Biochemist: An asparagine stands out at this site, in a loop near the target's C terminus. The target is a cupin type-2 domain-containing protein from Legionellaceae, possibly just one domain of it, with this sequence: MKTNGIKIAFISTLLASSLISPSLFASSKETTVNNKINATISHKVFEMAKKNENWKLALVTGKDAQVVFMNITPKTNPNNEIGLETHKFDQVIFVVEGQAKSVLNGKKSTVTAGDMIFIPQGVPHNFINLNVKKPFKIISVYSATDIPENVAYKQKSDTPKD

Our 76-residue minibinder starts as: GLDKYPEPERIRIVQQAVADMRNGPLAELPGADLFARALQRNLDRLAKAPGDPAKRAATFRSLDALLEAFAEVNED

Here is the predicted structure of the unmutated complex.
Amino acid sequence: MKTNGIKIAFISTLLASSLISPSLFASSKETTVNNKINATISHKVFEMAKKNENWKLALVTGKDAQVVFMNITPKTNPNNEIGLETHKFDQVIFVVEGQAKSVLNGKKSTVTAGDMIFIPQGVPHNFINLNVKKPFKIISVYSATDIPENVAYKQKSDTPKD
Amino acid sequence: GLDKYPEPERIRIVQQAVADMRNGPLAELPGADLFARALQRNLDRLAKAPGDPAKRAATFRSLDALLEAFAEVNED
């Protein structure tokens, strides 16, 4: 329908009425099986990633791979860069929207929508959104499970501190 | 968000959202199966952490963020 408020209110209204009918939840709900059992098809994931407002949204977690949407906000926001990281696994990044300064093993460049970045394990990397208005939105594929299974972090500060 | 409800109600709300995304009025929306799986995994995480308030609080924040993300990706 039209707006986030309308869709959220619709979901909330359905949930309130269903709190009175717990048997509906138990009677015809899908047979809950381990998500690892079934292959899935997810349509229009680039469009979904463009609309993602969360810092990290880990929607797919397998045994040896994880798919994470990220929203790196404009320069005037504290979430405007990923931060310097080095992983013990390979990572592939697809740029869905916007552009960022990339720092790969110290080498600076610019990445923009439509680009793919391969980051081998052990390579230090960062991505910084220097645009003052436009978000930098990516899909990241890890060759491991880097963040908790199927979690969403609205802000960078929501990420657990170790 | 979910924070205005007691924990048992938050869990029931999320469980119903999963049911609605899988077999109900939300099932045909983009990402319904993907978000239903993510919500269910977070519900399972809550079930495994009955005595860990910090982990439970973080998991409820993730559930709330997932519901909002589902609404956002279905905006328009």
């Amino acid at each position: 329908m039209k707006t986030n408020g309308i869709k959220i209110a619709f979901i909330s209204t359905l949930l309130a009425s269903s709190l009175i009918s717990p048997s509906l939840f138990a009677s015809s709900k899908e047979t809950t099986v381990n998500n690892k059992i079934n292959a899935t098809i997810s349509h229009k994931v680039f469009e979904m990633a463009k609309k993602n407002e969360n810092w990290k949204l880990a929607l797919v977690t397998g045994k040896d791979a994880q798919v994470v949407f990220m929203n790196i906000t404009p320069k005037t926001n504290p979430n405007n860069e990923i931060g310097l990281e080095t992983h013990k696994f390979d990572q592939v990044i697809f740029v869905v929207e916007g552009q960022a300064k990339s720092v790969l093993n110290g080498k600076k460049s610019t990445v923009t929508a439509g680009d793919m970045i391969f980051i081998p394990q052990g390579v230090p990397h960062n991505f910084i959104n220097l645009n003052v208005k436009k978000p930098f939105k990516i899909i990241s594929v890890y060759s491991a499970t880097d963040i908790p299974e199927n979690v969403a972090y609205k802000q960078k500060s929501d990420t657990p501190k170790d | 968000g979910l924070d205005k409800y007691p924990e048992p109600e938050r869990i029931r709300i999320v469980q119903q959202a999963v049911a609605d995304m899988r077999n109900g009025p939300l099932a045909e929306l983009p990402g319904a199966d993907l978000f239903a799986r993510a919500l269910q995994r977070n519900l399972d995480r809550l079930a495994k952490a009955p005595g860990d308030p910090a982990k439970r609080a973080a998991t409820f924040r993730s559930l709330d963020a997932l519901l909002e993300a589902f609404a956002e990706v279905n905006e328009d």

What kind of evidence do we have?

Structural biologist: All structures and binding outcomes here are computed, and none has been checked by experiment.

Biochemist: The first trial makes R22H and G31V in the binder. Is predicted binding improved or set back?

Structural biologist: Set back. Helix 1 trades arginine for the shorter histidine, and a loop trades flexible glycine for branched valine. Neither design docks convincingly, so contacts cannot explain the result. The starting design remains our baseline, the best so far, on which each trial is built.

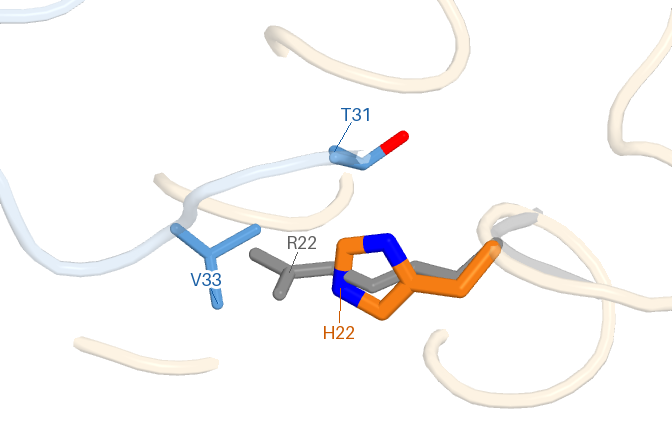
R22H, with the old binder laid onto the new pose, the old side chain in gray, the new one in orange, and target T31 and V33 in blue. The close-ups each come from a single predicted structure, whose polar contacts are dashed; some don't hold up in repeat predictions, and the text doesn't count them.

Biochemist: Would I13V with R61V be expected to bind less well than the baseline?

Structural biologist: Yes, less well. Helix 1 loses a little hydrophobic bulk, and helix 3 loses a positive charge. The binder's placement is still uncertain, and I cannot separate the two mutations.

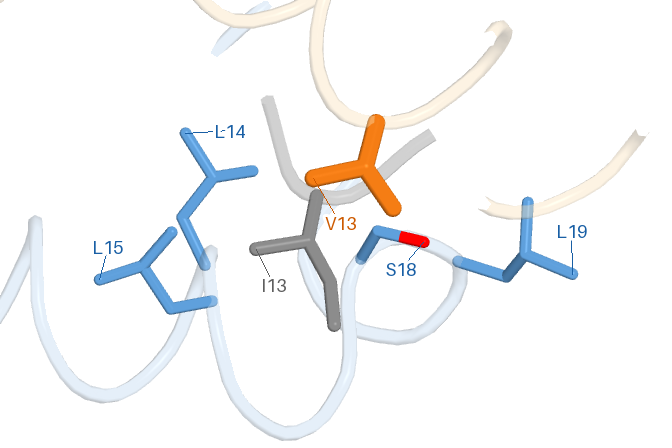
I13V, with target L14, L15, S18 and L19.

Biochemist: What's the predicted outcome of R41T?

Structural biologist: A large improvement, and it becomes the baseline. The binder now has a credible placement, with T41 on helix 2 hydrogen bonding to target N35 and N150 and resting against E149 and N150. Threonine's short, hydroxyl-bearing side chain probably lets the helix approach this polar patch where arginine is too long.

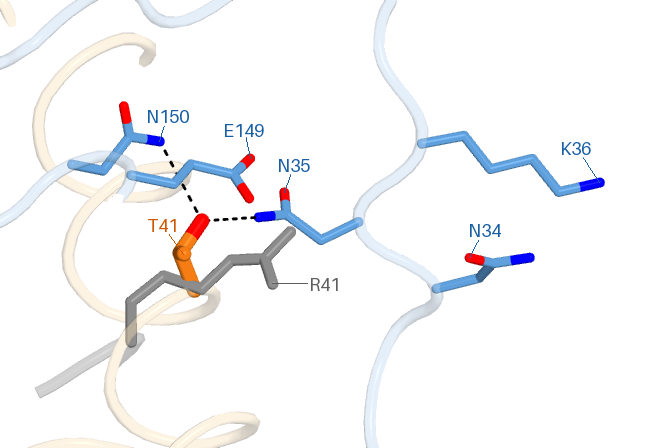
R41T, with target N34, N35, K36, E149 and N150.

Biochemist: Does V73I enhance the modelled affinity?

Structural biologist: No, it's comparable, so valine stays. Either residue on helix 3 lies against target M48, suggesting that valine already supplies enough hydrophobic surface. Isoleucine adds a hydrogen bond from its backbone to target K51, while the salt bridge from binder R61 to target D158 disappears.

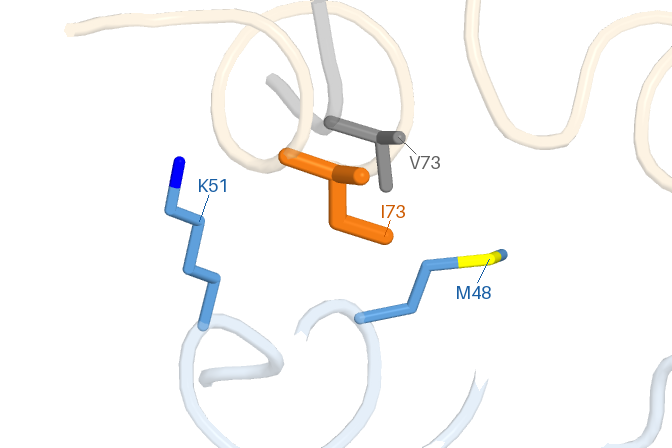
V73I, with target M48 and K51.

Biochemist: Is R37Y an improvement or a regression?

Structural biologist: A predicted regression. R37, on helix 2, hydrogen bonds through its backbone to target N35. Tyrosine keeps that bond, adds one to the backbone of target T61, and leans on target N35, K36, I37 and N150. The binder's R61 salt bridge is lost, but V73I loses it at no apparent cost, so the contacts leave this decline unexplained.

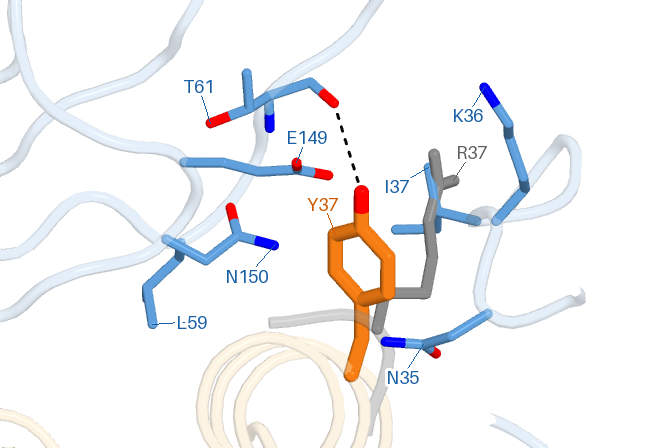
R37Y, with target N35, K36, I37, L59, T61, E149 and N150.

Biochemist: Would Y5S weaken predicted binding?

Structural biologist: No, it should bind about as well. Neither residue at this loop position holds a consistent contact with the target here, which may explain the tolerance. Binder L34 picks up a contact with target L59, but the baseline is unchanged.

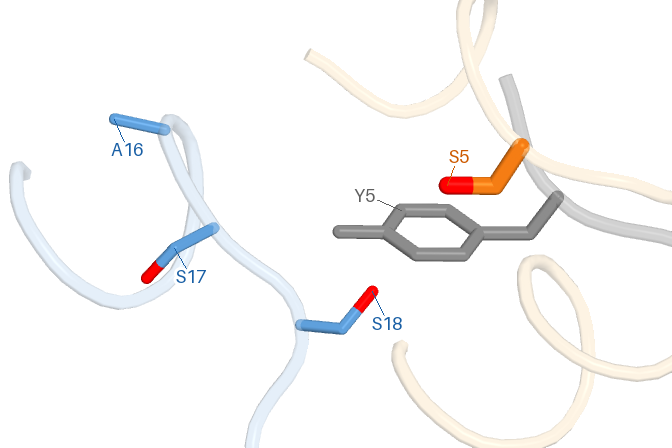
Y5S, with target A16, S17 and S18.

Biochemist: What does L66H do to binding?

Structural biologist: It brings a large predicted reduction. L66, on helix 3, sits against target A152. Histidine keeps that contact, reaches target L57 and hydrogen bonds to the backbone of N150. Nearby binder residues gain contacts with target V151 and K154, while the bridge to D158 goes. My inference is that partly burying a polar imidazole costs more than these contacts repay.

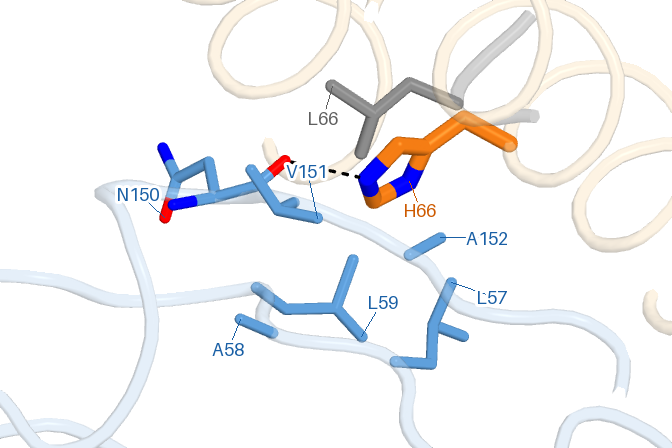
L66H, with target L57, A58, L59, N150, V151 and A152.

Biochemist: Does R37M show higher computed affinity than the baseline?

Structural biologist: No, lower. The backbone hydrogen bond to target N35 is gone, and methionine only grazes target L59 and N150. The binder also moves and loses its R61 salt bridge. Both uncharged replacements fare worse than arginine, so its charge may help, although R37 shows no salt bridge to confirm that.

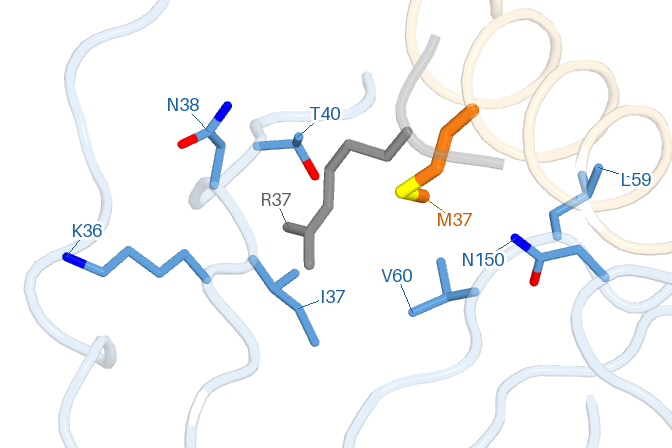
R37M, with target K36, I37, N38, T40, L59, V60 and N150.

Biochemist: Is P30Q a step forward or back for binding?

Structural biologist: Forward, by prediction, and it joins R41T in the baseline. The loop proline has no lasting partner, whereas glutamine hydrogen bonds to the backbone of target H43 and lies against M48. Binder L34 also swaps target S42 for L59. Glutamine offers reach and hydrogen bond donors that proline lacks, which plausibly anchors this loop.

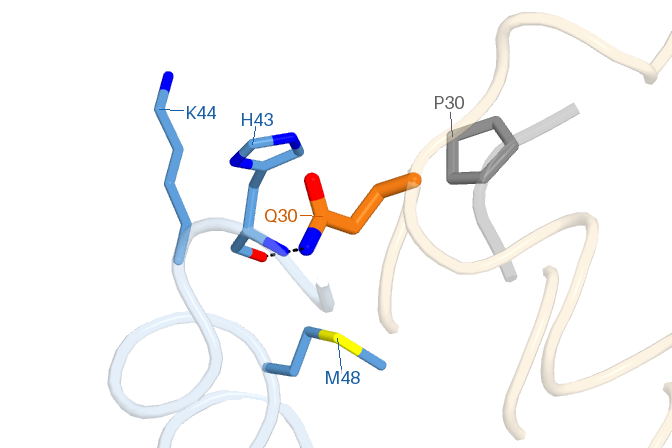
P30Q, with target H43, K44 and M48.

Biochemist: Would L66Y with A69T bind less well?

Structural biologist: No, the pair is predicted to bind better, and both are carried forward. Where leucine meets only target A152, Y66 fits against L57, N150, V151 and A152, and hydrogen bonds to the backbones of A58, N150 and V151. Further along helix 3, A69 merely brushes target N54 and L57, while T69 hydrogen bonds to the first and presses against the second.

The binder resettles: its L34 gains target V60, its F35 moves from target L57 and L59 to M48, and its T41 leaves target E149. Tyrosine may suit a spot that histidine doesn't because its ring covers hydrophobic surface while its hydroxyl reaches backbone groups. Still, the credit belongs to the pair.

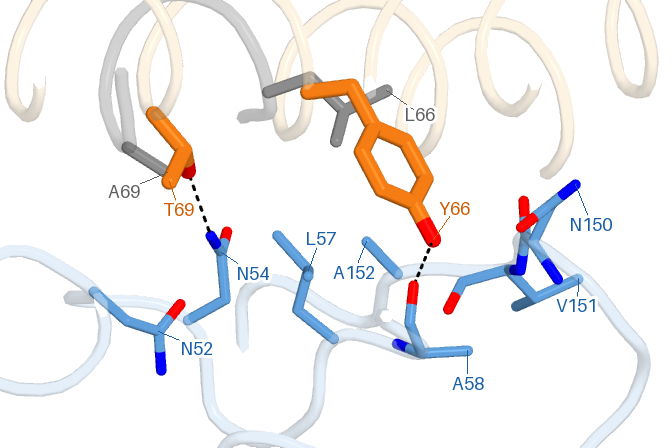
L66Y and A69T, with target N52, N54, L57, A58, N150, V151 and A152.

Biochemist: What's the binding outcome of L34F with Y66L?

Structural biologist: No meaningful shift is predicted, so the baseline stands. On helix 2, L34 touches target L59 and V60, whereas F34 covers L57, A58 and L59. Leucine at 66 retains only target A152. The binder repositions, losing its contacts with target K154 and bringing its L26 against target L14. Phenylalanine might offset the missing tyrosine, or tyrosine might matter less than its contacts suggest.

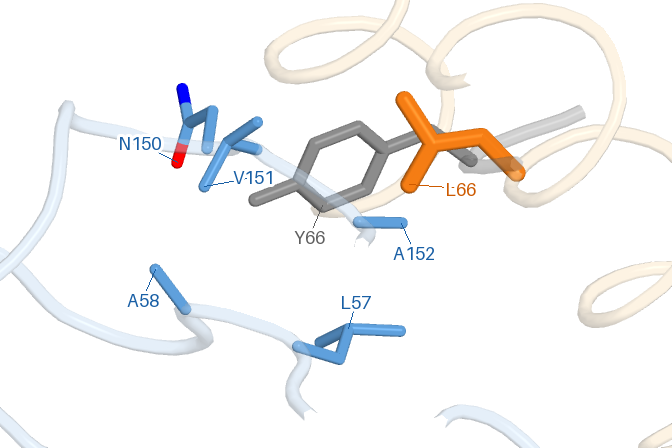
Y66L, with target L57, A58, N150, V151 and A152.

Biochemist: Do Q30N and V73E together enhance expected affinity?

Structural biologist: No, they diminish it greatly. N30 still bonds to the backbone of target H43, but rests against that histidine instead of M48. E73 keeps valine's contact with target M48 and loses the one with K51, and the binder sits differently. Shortening one neighbor of that methionine and charging another probably spoils a hydrophobic contact, though either mutation could dominate.

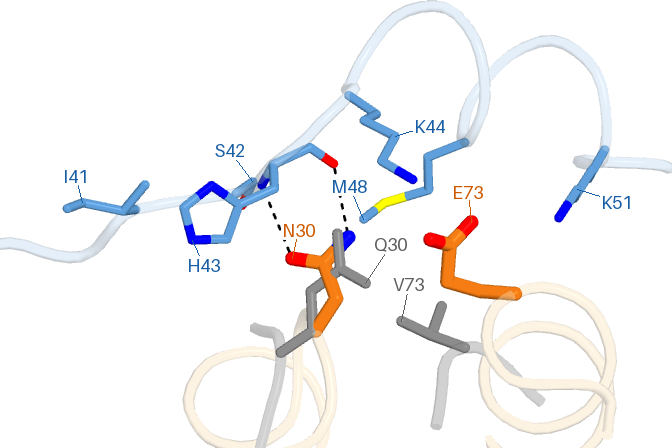
Q30N and V73E, with target I41, S42, H43, K44, M48 and K51.

Biochemist: Is F35W an improvement or a regression?

Structural biologist: Neither; its predicted binding is on par. F35, on helix 2, contacts target M48, and tryptophan extends that to L57 and L59. There seems to be room for a larger ring but no reward for it, so phenylalanine stays.

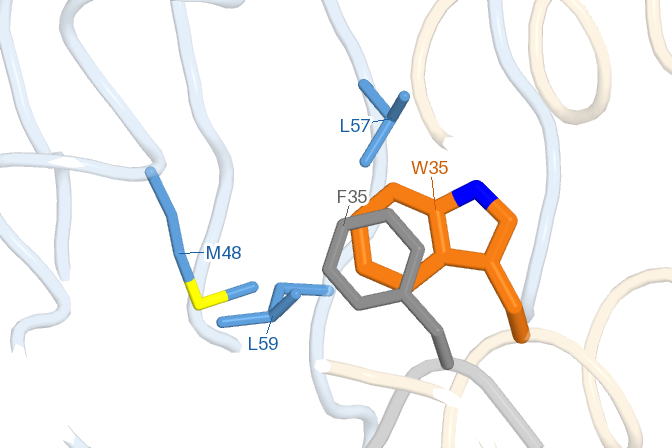
F35W, with target M48, L57 and L59.

Biochemist: Would A38L with A71S bind less well than the baseline?

Structural biologist: Yes, far less well in the prediction. A38, on helix 2, nestles against target N150, and leucine reaches L59 as well. On helix 3, A71 has no regular partner, while serine meets target K7. The binder moves, gaining contacts that include target F10, but its L34 leaves target V60 for M48, its F35 loses M48, and its R61 bridge breaks. Leucine may wedge a close fit apart, but this trial doesn't isolate it.

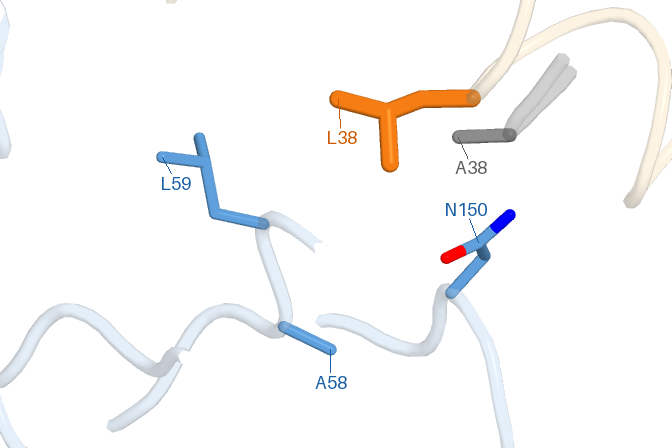
A38L, with target A58, L59 and N150.

Biochemist: What happens to binding with Y66L and N74L?

Structural biologist: A predicted reduction. Position 66 again keeps only target A152. N74, on helix 3, has no stable contact, whereas L74 touches target K7 and bonds to it through its own backbone. As the binder reorients, its N-terminal loop gains contacts with target L15 and S17, but its L34, F35 and T69 lose target V60, M48 and L57, respectively. That thinner hydrophobic packing may explain the drop, whichever mutation causes it.

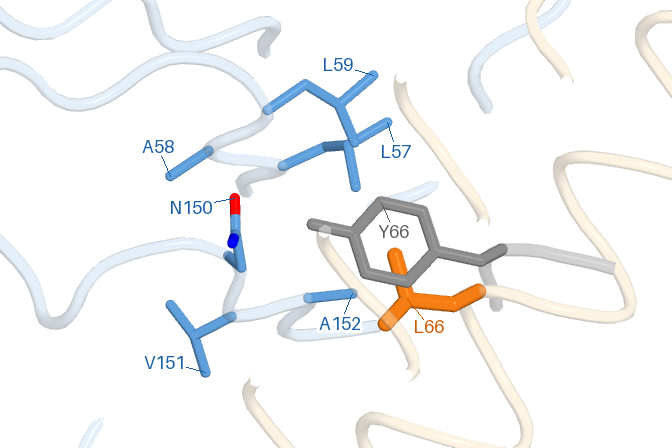
Y66L, with target L57, A58, L59, N150, V151 and A152.

Biochemist: Does E75S raise the computed affinity?

Structural biologist: No, it's comparable, and glutamate stays. In the binder's tail, E75 skims target T3 and K51, and serine skims only K51. Binder L26 gains target L14, to no evident benefit. Position 75 seems too peripheral to matter much.

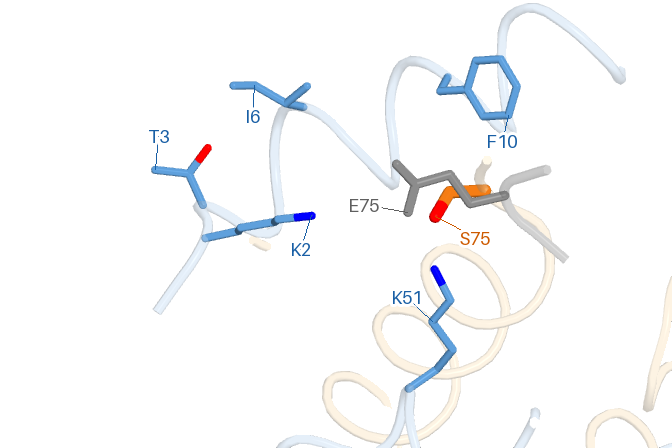
E75S, with target K2, T3, I6, F10 and K51.

Biochemist: Is Q16R with S62M better or worse for binding?

Structural biologist: Worse, as modelled, so neither is kept. On helix 1, Q16 has only glancing contact with target S17 and S18, and arginine with S17. On helix 3, S62 hydrogen bonds to the backbone of target A152, whereas methionine lies against V151 and Y153. The binder shifts, its L26 meets target F10, and its R45 gains a bond to the target's N150 backbone as its Y66 loses one. I suspect the exchange of a small hydroxyl for bulk, though the mutations aren't separated.

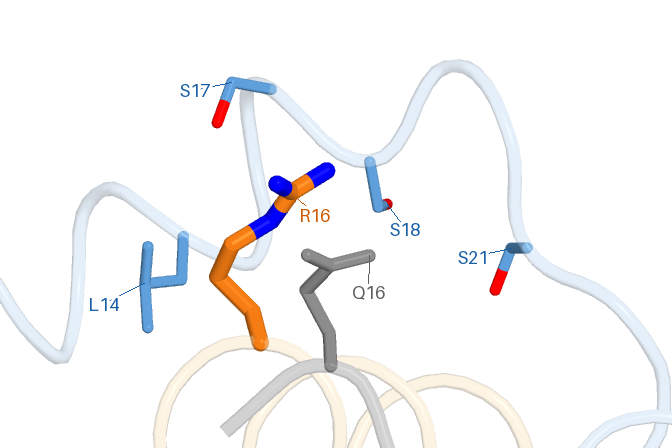
Q16R, with target L14, S17, S18 and S21.

Biochemist: Which design ranks best overall?

Structural biologist: The one carrying P30Q, R41T, L66Y and A69T. It is predicted to bind far better than the start, with a confidently modelled interface. Its sequence is: GLDKYPEPERIRIVQQAVADMRNGPLAELQGADLFARALQTNLDRLAKAPGDPAKRAATFRSLDAYLETFAEVNED

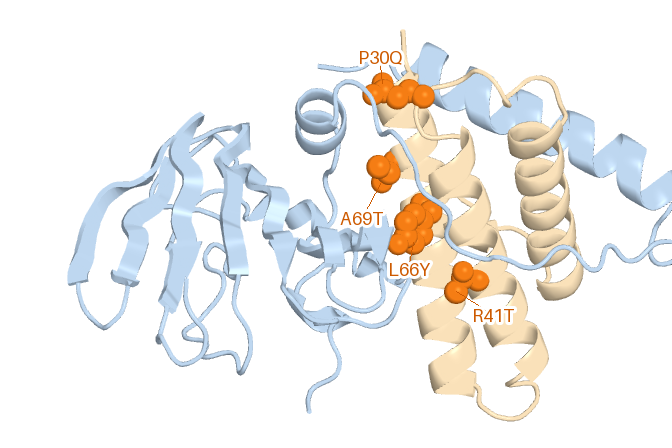
The whole final complex, with the target pale blue, the binder pale orange, and the side chains from P30Q, R41T, L66Y and A69T as orange spheres.

Biochemist: So what does this target want from a binder?

Structural biologist: Around target N150, the predictions favor compact side chains on helix 2. Binder T41 has the clearest support, with A38 beside it and N42 and R45 bonding to the target's backbone. On helix 3, they favor Y66 and T69 together, combining packing against target L57 with hydrogen bonds, and a small hydroxyl at 62 for the backbone of target A152.

They also favor hydrophobic cover for target M48, L59 and V60, supplied by binder L34, F35 and V73, with glutamine at 30 reaching the backbone of target H43. Binder R61, D64 and E72 add salt bridges to target D158, K154 and K7, respectively, though their individual worth is unclear.

In the binder, the predictions argue against arginine at 41, histidine at 66, and tyrosine or methionine at 37. More tentatively, since these come from paired mutations, they disfavor bulk at 38 or 62, and a shorter amide at 30 alongside a negative charge at 73. Larger hydrophobic residues at 35 and 73 are tolerated without gain, so extra contacts alone are a poor guide to predicted binding.